Interviewer: The target is a DUF1795 domain-containing protein from Rhodospirillales, and the starting design is a 69-residue minibinder.

Target sequence: MKVVSAFLAAMLLATSVAQAQDVKLGADFGPEGWGYRINYPVDWIKVEPTDYSVVFSGREGTAAYNTTVSIQNVHTQDSKDKPAAVMGEMARLEGRMQDQTSGLEVLTRHPFVYEKGGVKITGGQMVAEFSRRGDEFRQWIVILPRPKAPVLHVWIFTGPAEDFPQALPTARAMLESLTIKGE

Starting design: MSELERELEELIEALEKSPEFAGDPEAYERAKRQVRRAFRELERLVNGSEVMTLLKKIVFYFFLGFPPP

Here is the predicted structure of the unmutated complex.
């Protein structure tokens, strides 16, 4: 089924890029010391449940209500081997999904290349689908290592599978607005 | 105890049963503080009927990695 998975990934990437360029993000988030800056829609809720983590969620009565975008800084012990740290954290997240949901299916796995302002980062991405209590959910995980610190930036877009395509252009625009500090 | 506070405590009790915290009481205590922090932030941002819906979404999507019950 590699051909089907590659087709789905290509369709998602191509469609989302075109639609993301039409989405307006009027608010920004980039506290000093967090290592990144990201934009988000002004009418979304922003909550910081922990230090160095943030969750963005659409409001009740909007198309994005059932979805979230989150970013968490994850400290690593593998600061000299960035690919290993990325693979390890991705495997940890997949294992958690496997243990706590049913019907887990990984739709795509790819590297994720970030290149902005002279900073080039190779991370990883995964799109997975799973069931809980009769409903299907989809999650897009992107992990980007900060170049000169033992920190991974873990960006996750989650929602019901039926709502995921409608919210995807906004989530992709948010991801495309993400700026990682090279230092 | 208000209805929101009762729902919060029920959510926190359900969190204790998560495999993420098995054998790690310090992780559970940290998670409780973090969930209460998110609850207080949401109380300032949204009306009461939306607080628990958003909090459950944050707890399960962000902390536990799976959708809310």
């Amino acid at each position: 089924m590699k051909v089907v998975s590659a087709f789905l990934a290509a369709m998602l990437l191509a469609t989302s890029v075109a639609q993301a360029q039409d989405v307006k993000l009027g608010a920004d988030f980039g506290p000093e010391g967090w290592g990144y800056r990201i934009n988000y829609p002004v009418d979304w809720i922003k909550v910081e449940p922990t230090d160095y983590s943030v969750v963005f969620s659409g409001r009740e009565g909007t198309a994005a209500y059932n979805t979230t975008v989150s970013i968490q800084n994850v400290h690593t012990q593998d600061s000299k081997d960035k690919p290993a740290a990325v693979m390890g954290e991705m495997a940890r997240l997949e294992g958690r999904m496997q243990d706590q949901t049913s019907g887990l299916e990984v739709l795509t796995r790819h590297p994720f290349v970030y290149e902005k302002g002279g900073v080039k980062i190779t991370g990883g991405q995964m799109v997975a689908e799973f069931s809980r209590r009769g409903d299907e959910f989809r999650q897009w995980i992107v992990i980007l290592p900060r170049p000169k610190a033992p920190v991974l930036h873990v960006w996750i877009f989650t929602g019901p599978a039926e709502d995921f395509p409608q919210a995807l252009p906004t989530a992709r625009a948010m991801l495309e607005s993400l700026t990682i500090k090279g230092e | 105890m208000s209805e929101l506070e009762r729902e919060l405590e029920e959510l926190i009790e359900a969190l204790e049963k998560s495999p993420e915290f098995a054998g790690d009481p310090e992780a559970y205590e940290r998670a409780k503080r973090q969930v209460r922090r998110a609850f207080r932030e949401l109380e300032r941002l949204v009306n009461g009927s939306e607080v628990m819906t958003l909090l459950k979404k944050i707890v399960f999507y962000f902390f536990l990695g799976f959708p809310p019950p």

How does it sit?

Designer: Mainly on its second and third helices. Binder I58 and F62 cover a strand surface around target P49 and V55, while binder E20, R37 and E50 form salt bridges with target R96, D51 and R59, respectively. Every structure and binding outcome here comes from computation, not measurement.

Interviewer: What happens with the mutations L64D and P68F?

Designer: The candidate ranks worse. Both original residues only graze the target, L64 near target R96 and Q100, P68 near target R132. The candidate cannot be placed reliably, so contacts don't explain the loss.

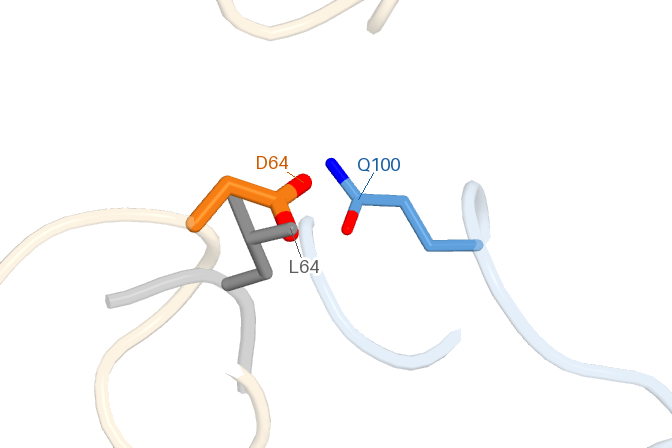
L64D overlaid on the earlier pose near target Q100, with the old side chain gray, the new one orange and target residues blue. Only one of the repeated predictions is pictured each time, with dashes for its possible hydrogen bonds; the discussion ignores those that don't recur across predictions.

Interviewer: And E41F with F62K?

Designer: Computed binding drops sharply, leaving no dependable pose. Binder E41 hydrogen-bonds to the backbone of target E48, and F62 rests against target P49, S53, V55, S70 and Q72. Losing the bond or burying a lysine could each be costly.

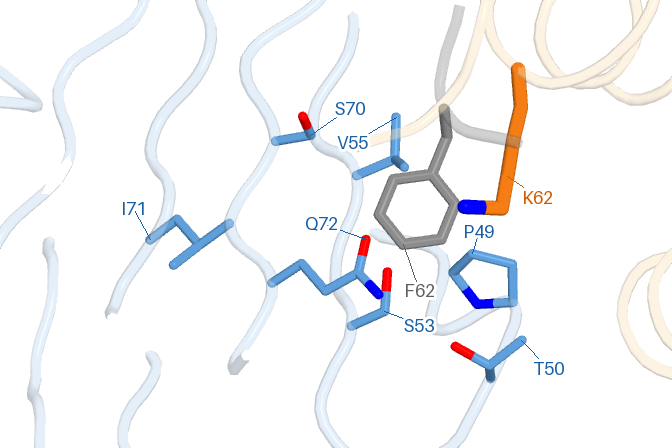
F62K beside target P49, S53, V55, S70 and Q72.

Interviewer: What about L64F alone?

Designer: It is disfavored by the calculation. Leucine makes little contact at this third-helix position, and the phenylalanine version has no trustworthy pose, so the cause is unclear.

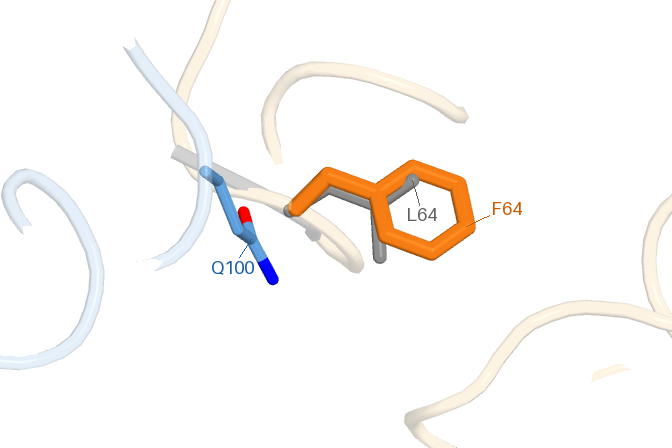
L64F near target Q100.

Interviewer: How do E50D and K57S fare?

Designer: They rank far worse. Besides binder E50's salt bridge, K57 hydrogen-bonds to target S57 and the backbone of target Y65. Shorter side chains may fail to reach these partners, though the new pose is uncertain.

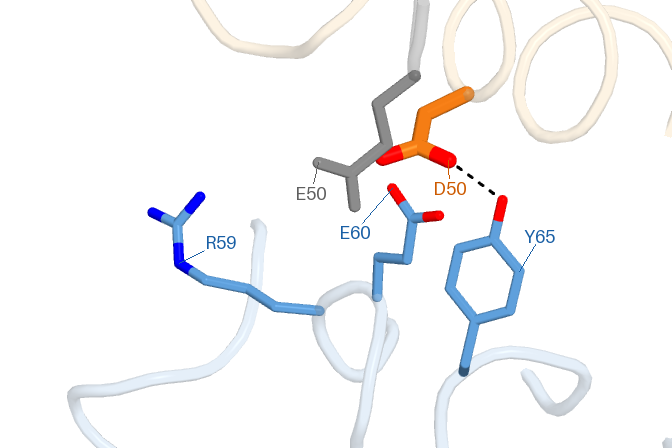
E50D with target R59, E60 and Y65.

Interviewer: And P19W with L42I?

Designer: The pair is predicted to bind worse. Binder P19 lies in a loop without steady target contact, while L42 leans on target V47. Either mutation might disturb the binder's shape, but no reliable pose emerges.

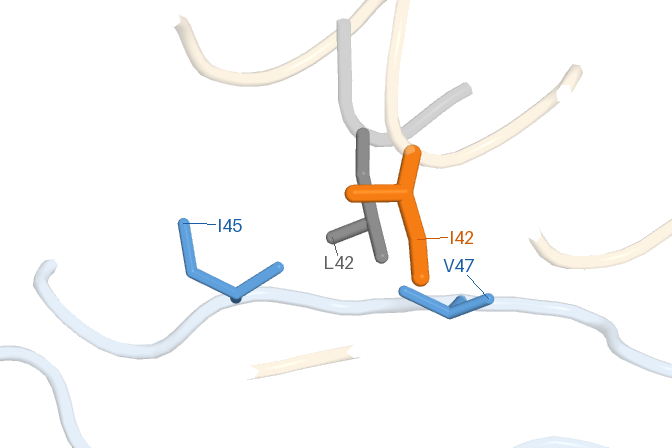
L42I near target I45 and V47.

Interviewer: What do L45Q and Y61A do?

Designer: Computed binding goes up, making this the current lead. Binder Q45, on the second helix, keeps leucine's contact with target I45 and adds a hydrogen bond to the backbone of target K46. Binder A61 still touches target T68 but gives up tyrosine's contact with target T158 and its bond to the backbone of target N66. The new bond or reduced bulk may help, but their effects aren't separated.

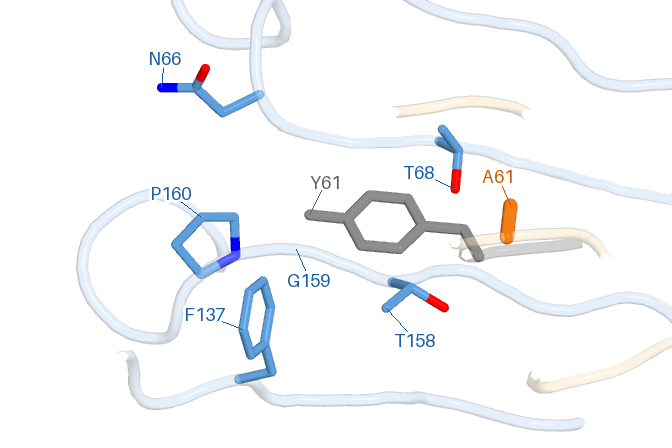
Y61A near target N66, T68 and T158.

Interviewer: From there, E50L with L64F?

Designer: That candidate is strongly disfavored by the calculation, and its placement is unresolved. Leucine cannot keep binder E50's salt bridge to target R59, a plausible cost, but L64F already ranks worse alone in the starting design.

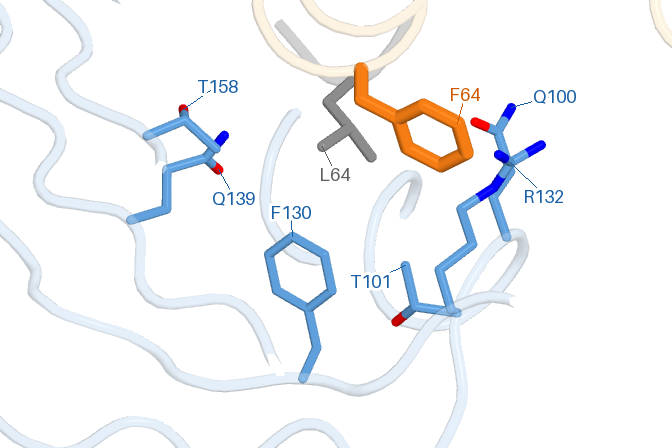
L64F near target Q100, F130 and R132.

Interviewer: What about G65N?

Designer: It is predicted to stabilize the complex and joins the current lead. Glycine, late in the third helix, has no steady contact. Asparagine reaches target L93 and I156 and hydrogen-bonds to target Q139, so it probably fills unused space while satisfying a polar partner.

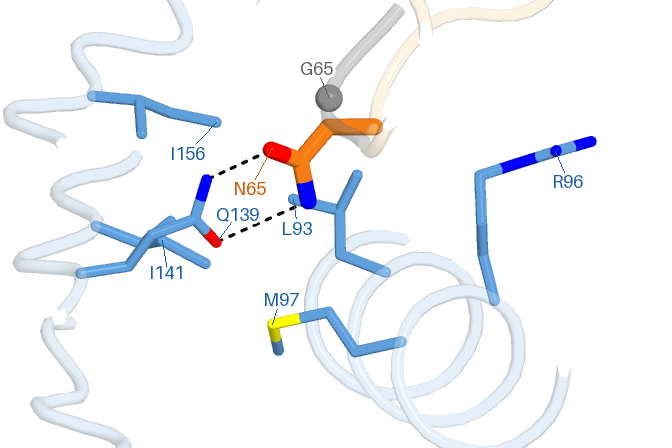
G65N among target L93, Q139 and I156.

Interviewer: And V46G with N65G?

Designer: Computed binding goes down. The binder loop loses valine's contact with target R59, position 65 loses its bond to target Q139, and the pose shifts. This fits asparagine being useful, although V46G may contribute.

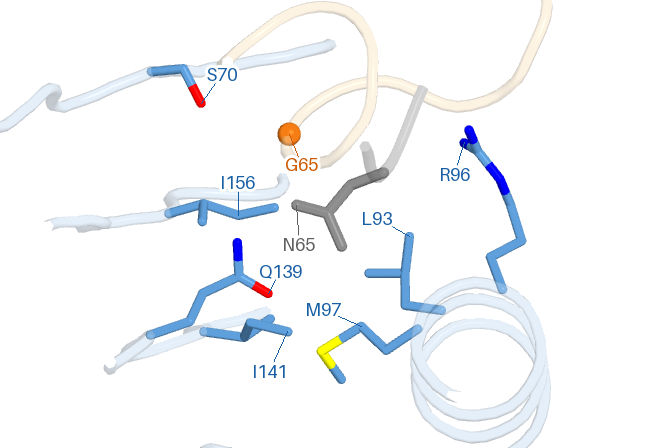
N65G near target L93, Q139 and I156.

Interviewer: How about F60Y and A61M?

Designer: Together they rank worse. Binder F60, on the third helix, lies against target R132 and F137. Tyrosine instead touches target R133 and bonds through its backbone to target R132, while methionine extends from target T68 to F137 and T158. Second-helix contacts with target I45, P49 and T50 are lost, so the extra bulk may unsettle the fit.

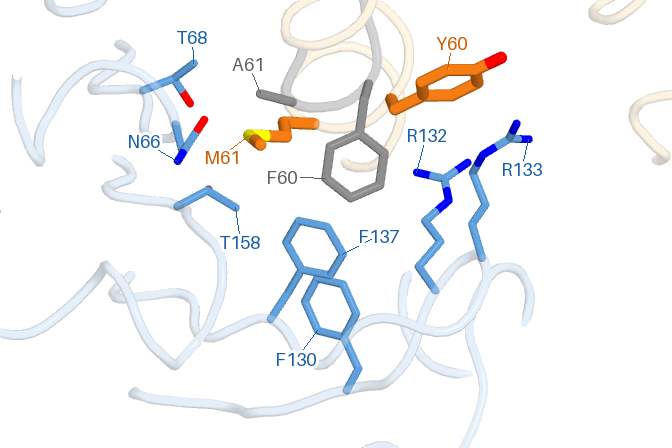
F60Y and A61M near target T68, R132, R133, F137 and T158.

Interviewer: What does F60E do?

Designer: It is predicted to bind far worse. Glutamate forms salt bridges with target R132 and R133, but the ring's packing disappears. Further away, binder L54 loses target Y65, and binder E50 loses some contact with target R59 and E60. Those losses may outweigh the charge pairing.

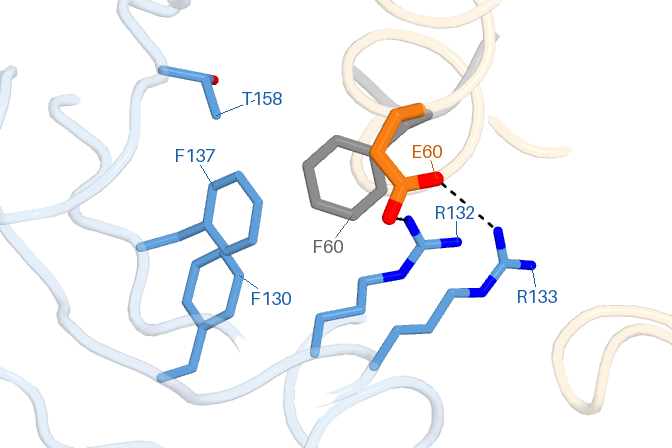
F60E beside target R132, R133 and F137.

Interviewer: And L54Q together with F60E?

Designer: This candidate ranks better and becomes the current lead. Binder E60 again pairs with both arginines. Binder Q54 keeps leucine's contacts with target I45 and Y65, and both it and binder K57 gain hydrogen bonds to the backbone of target G58. Glutamine may secure this end of the helix enough for the salt bridges to pay off. It reverses the outcome of F60E alone, but there is no candidate with only L54Q.

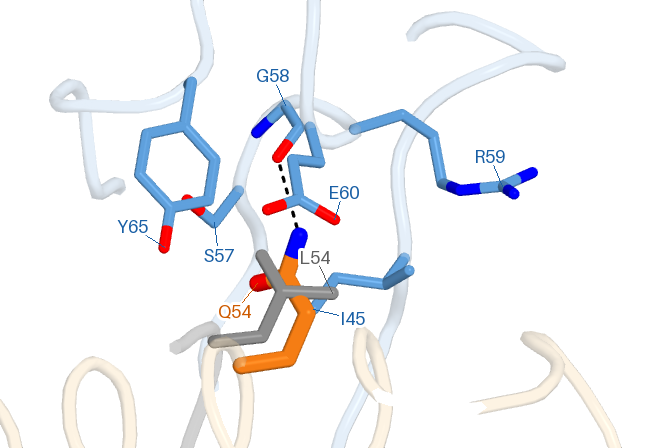
L54Q among target I45, G58 and Y65.

Interviewer: What about R37K and I58V?

Designer: Computed binding falls steeply. Lysine keeps arginine's bond to the backbone of target E48 but loses target T50 and the salt bridge to target D51. Valine touches only target V47, where isoleucine also reaches I45 and V55. Both substitutions look conservative, yet each seems to lack the needed shape or reach.

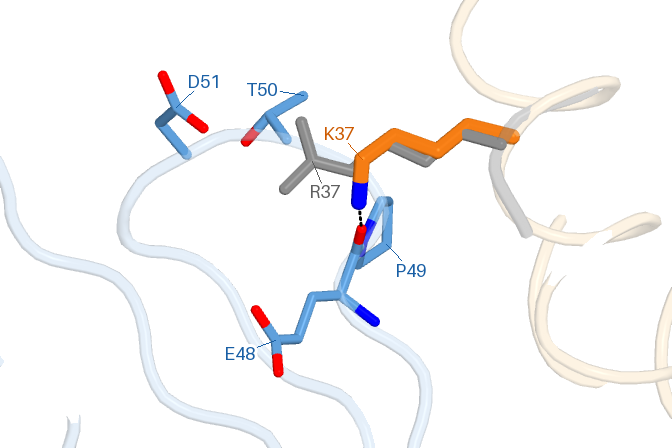
R37K beside target E48, P49, T50 and D51.

Interviewer: And E41Q with F66G?

Designer: They are predicted to destabilize the complex. Glutamine preserves binder E41's contacts and removes a like charge near target E48. In the current lead, binder F66 sits against target S70, I71, Q72, V154 and I156, and glycine abandons nearly all of that. The missing ring is the likelier cause, though it isn't isolated.

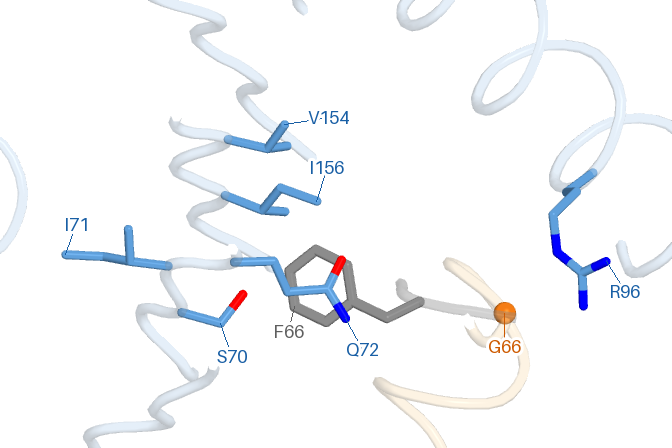
F66G near target S70, I71, Q72, V154 and I156.

Interviewer: What happens with E60D?

Designer: It ranks worse, despite keeping the salt bridges to target R132 and R133. Binder I58 loses target I45, and binder N65 loses a hydrogen bond to target S70. Perhaps the shorter side chain pulls the helix out of position.

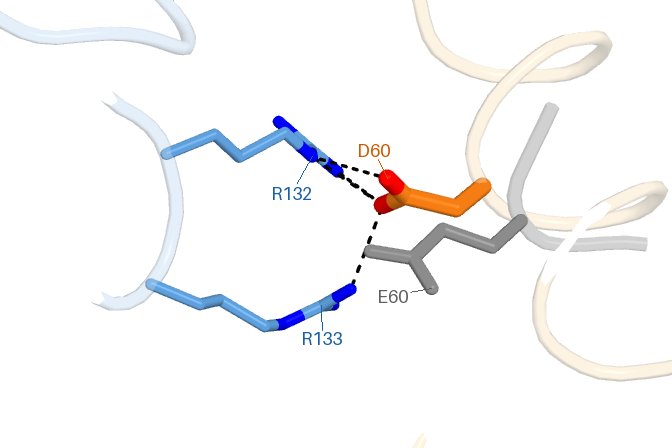
E60D beside target R132 and R133.

Interviewer: Which design comes out best overall?

Designer: The one carrying L45Q, L54Q, F60E, Y61A and G65N. It ranks far better than the start, with a confidently predicted interface.

Final design: MSELERELEELIEALEKSPEFAGDPEAYERAKRQVRRAFRELERQVNGSEVMTQLKKIVEAFFLNFPPP

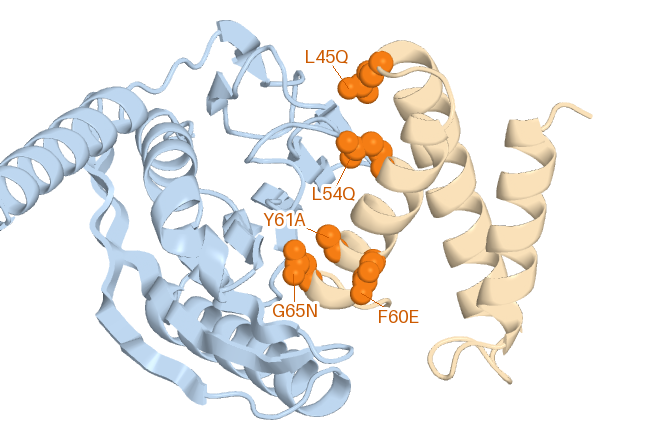
The final complex, with the target pale blue, the binder pale orange and side chains that differ from the start as orange spheres.

Interviewer: So what does this target want from a binder?

Designer: The predictions favor hydrophobic cover on its strands: binder I58 on target I45, V47 and V55, binder F62 around target P49, and binder F66 against target V154 and I156. Around that, they favor glutamines at binder 45 and 54 bonding to the target backbone, a small alanine at 61, and asparagine at 65 facing target Q139. Long charged side chains complete the interface: binder R37 to target D51, E50 to target R59, K57 to target S57, and E60 to target R132 and R133, with that glutamate favored only alongside Q54.

They argue against shortening those side chains, removing the rings at binder 62 and 66, or adding bulk at 61 and 64. Much of this rests on paired mutations, so individual preferences remain inferences.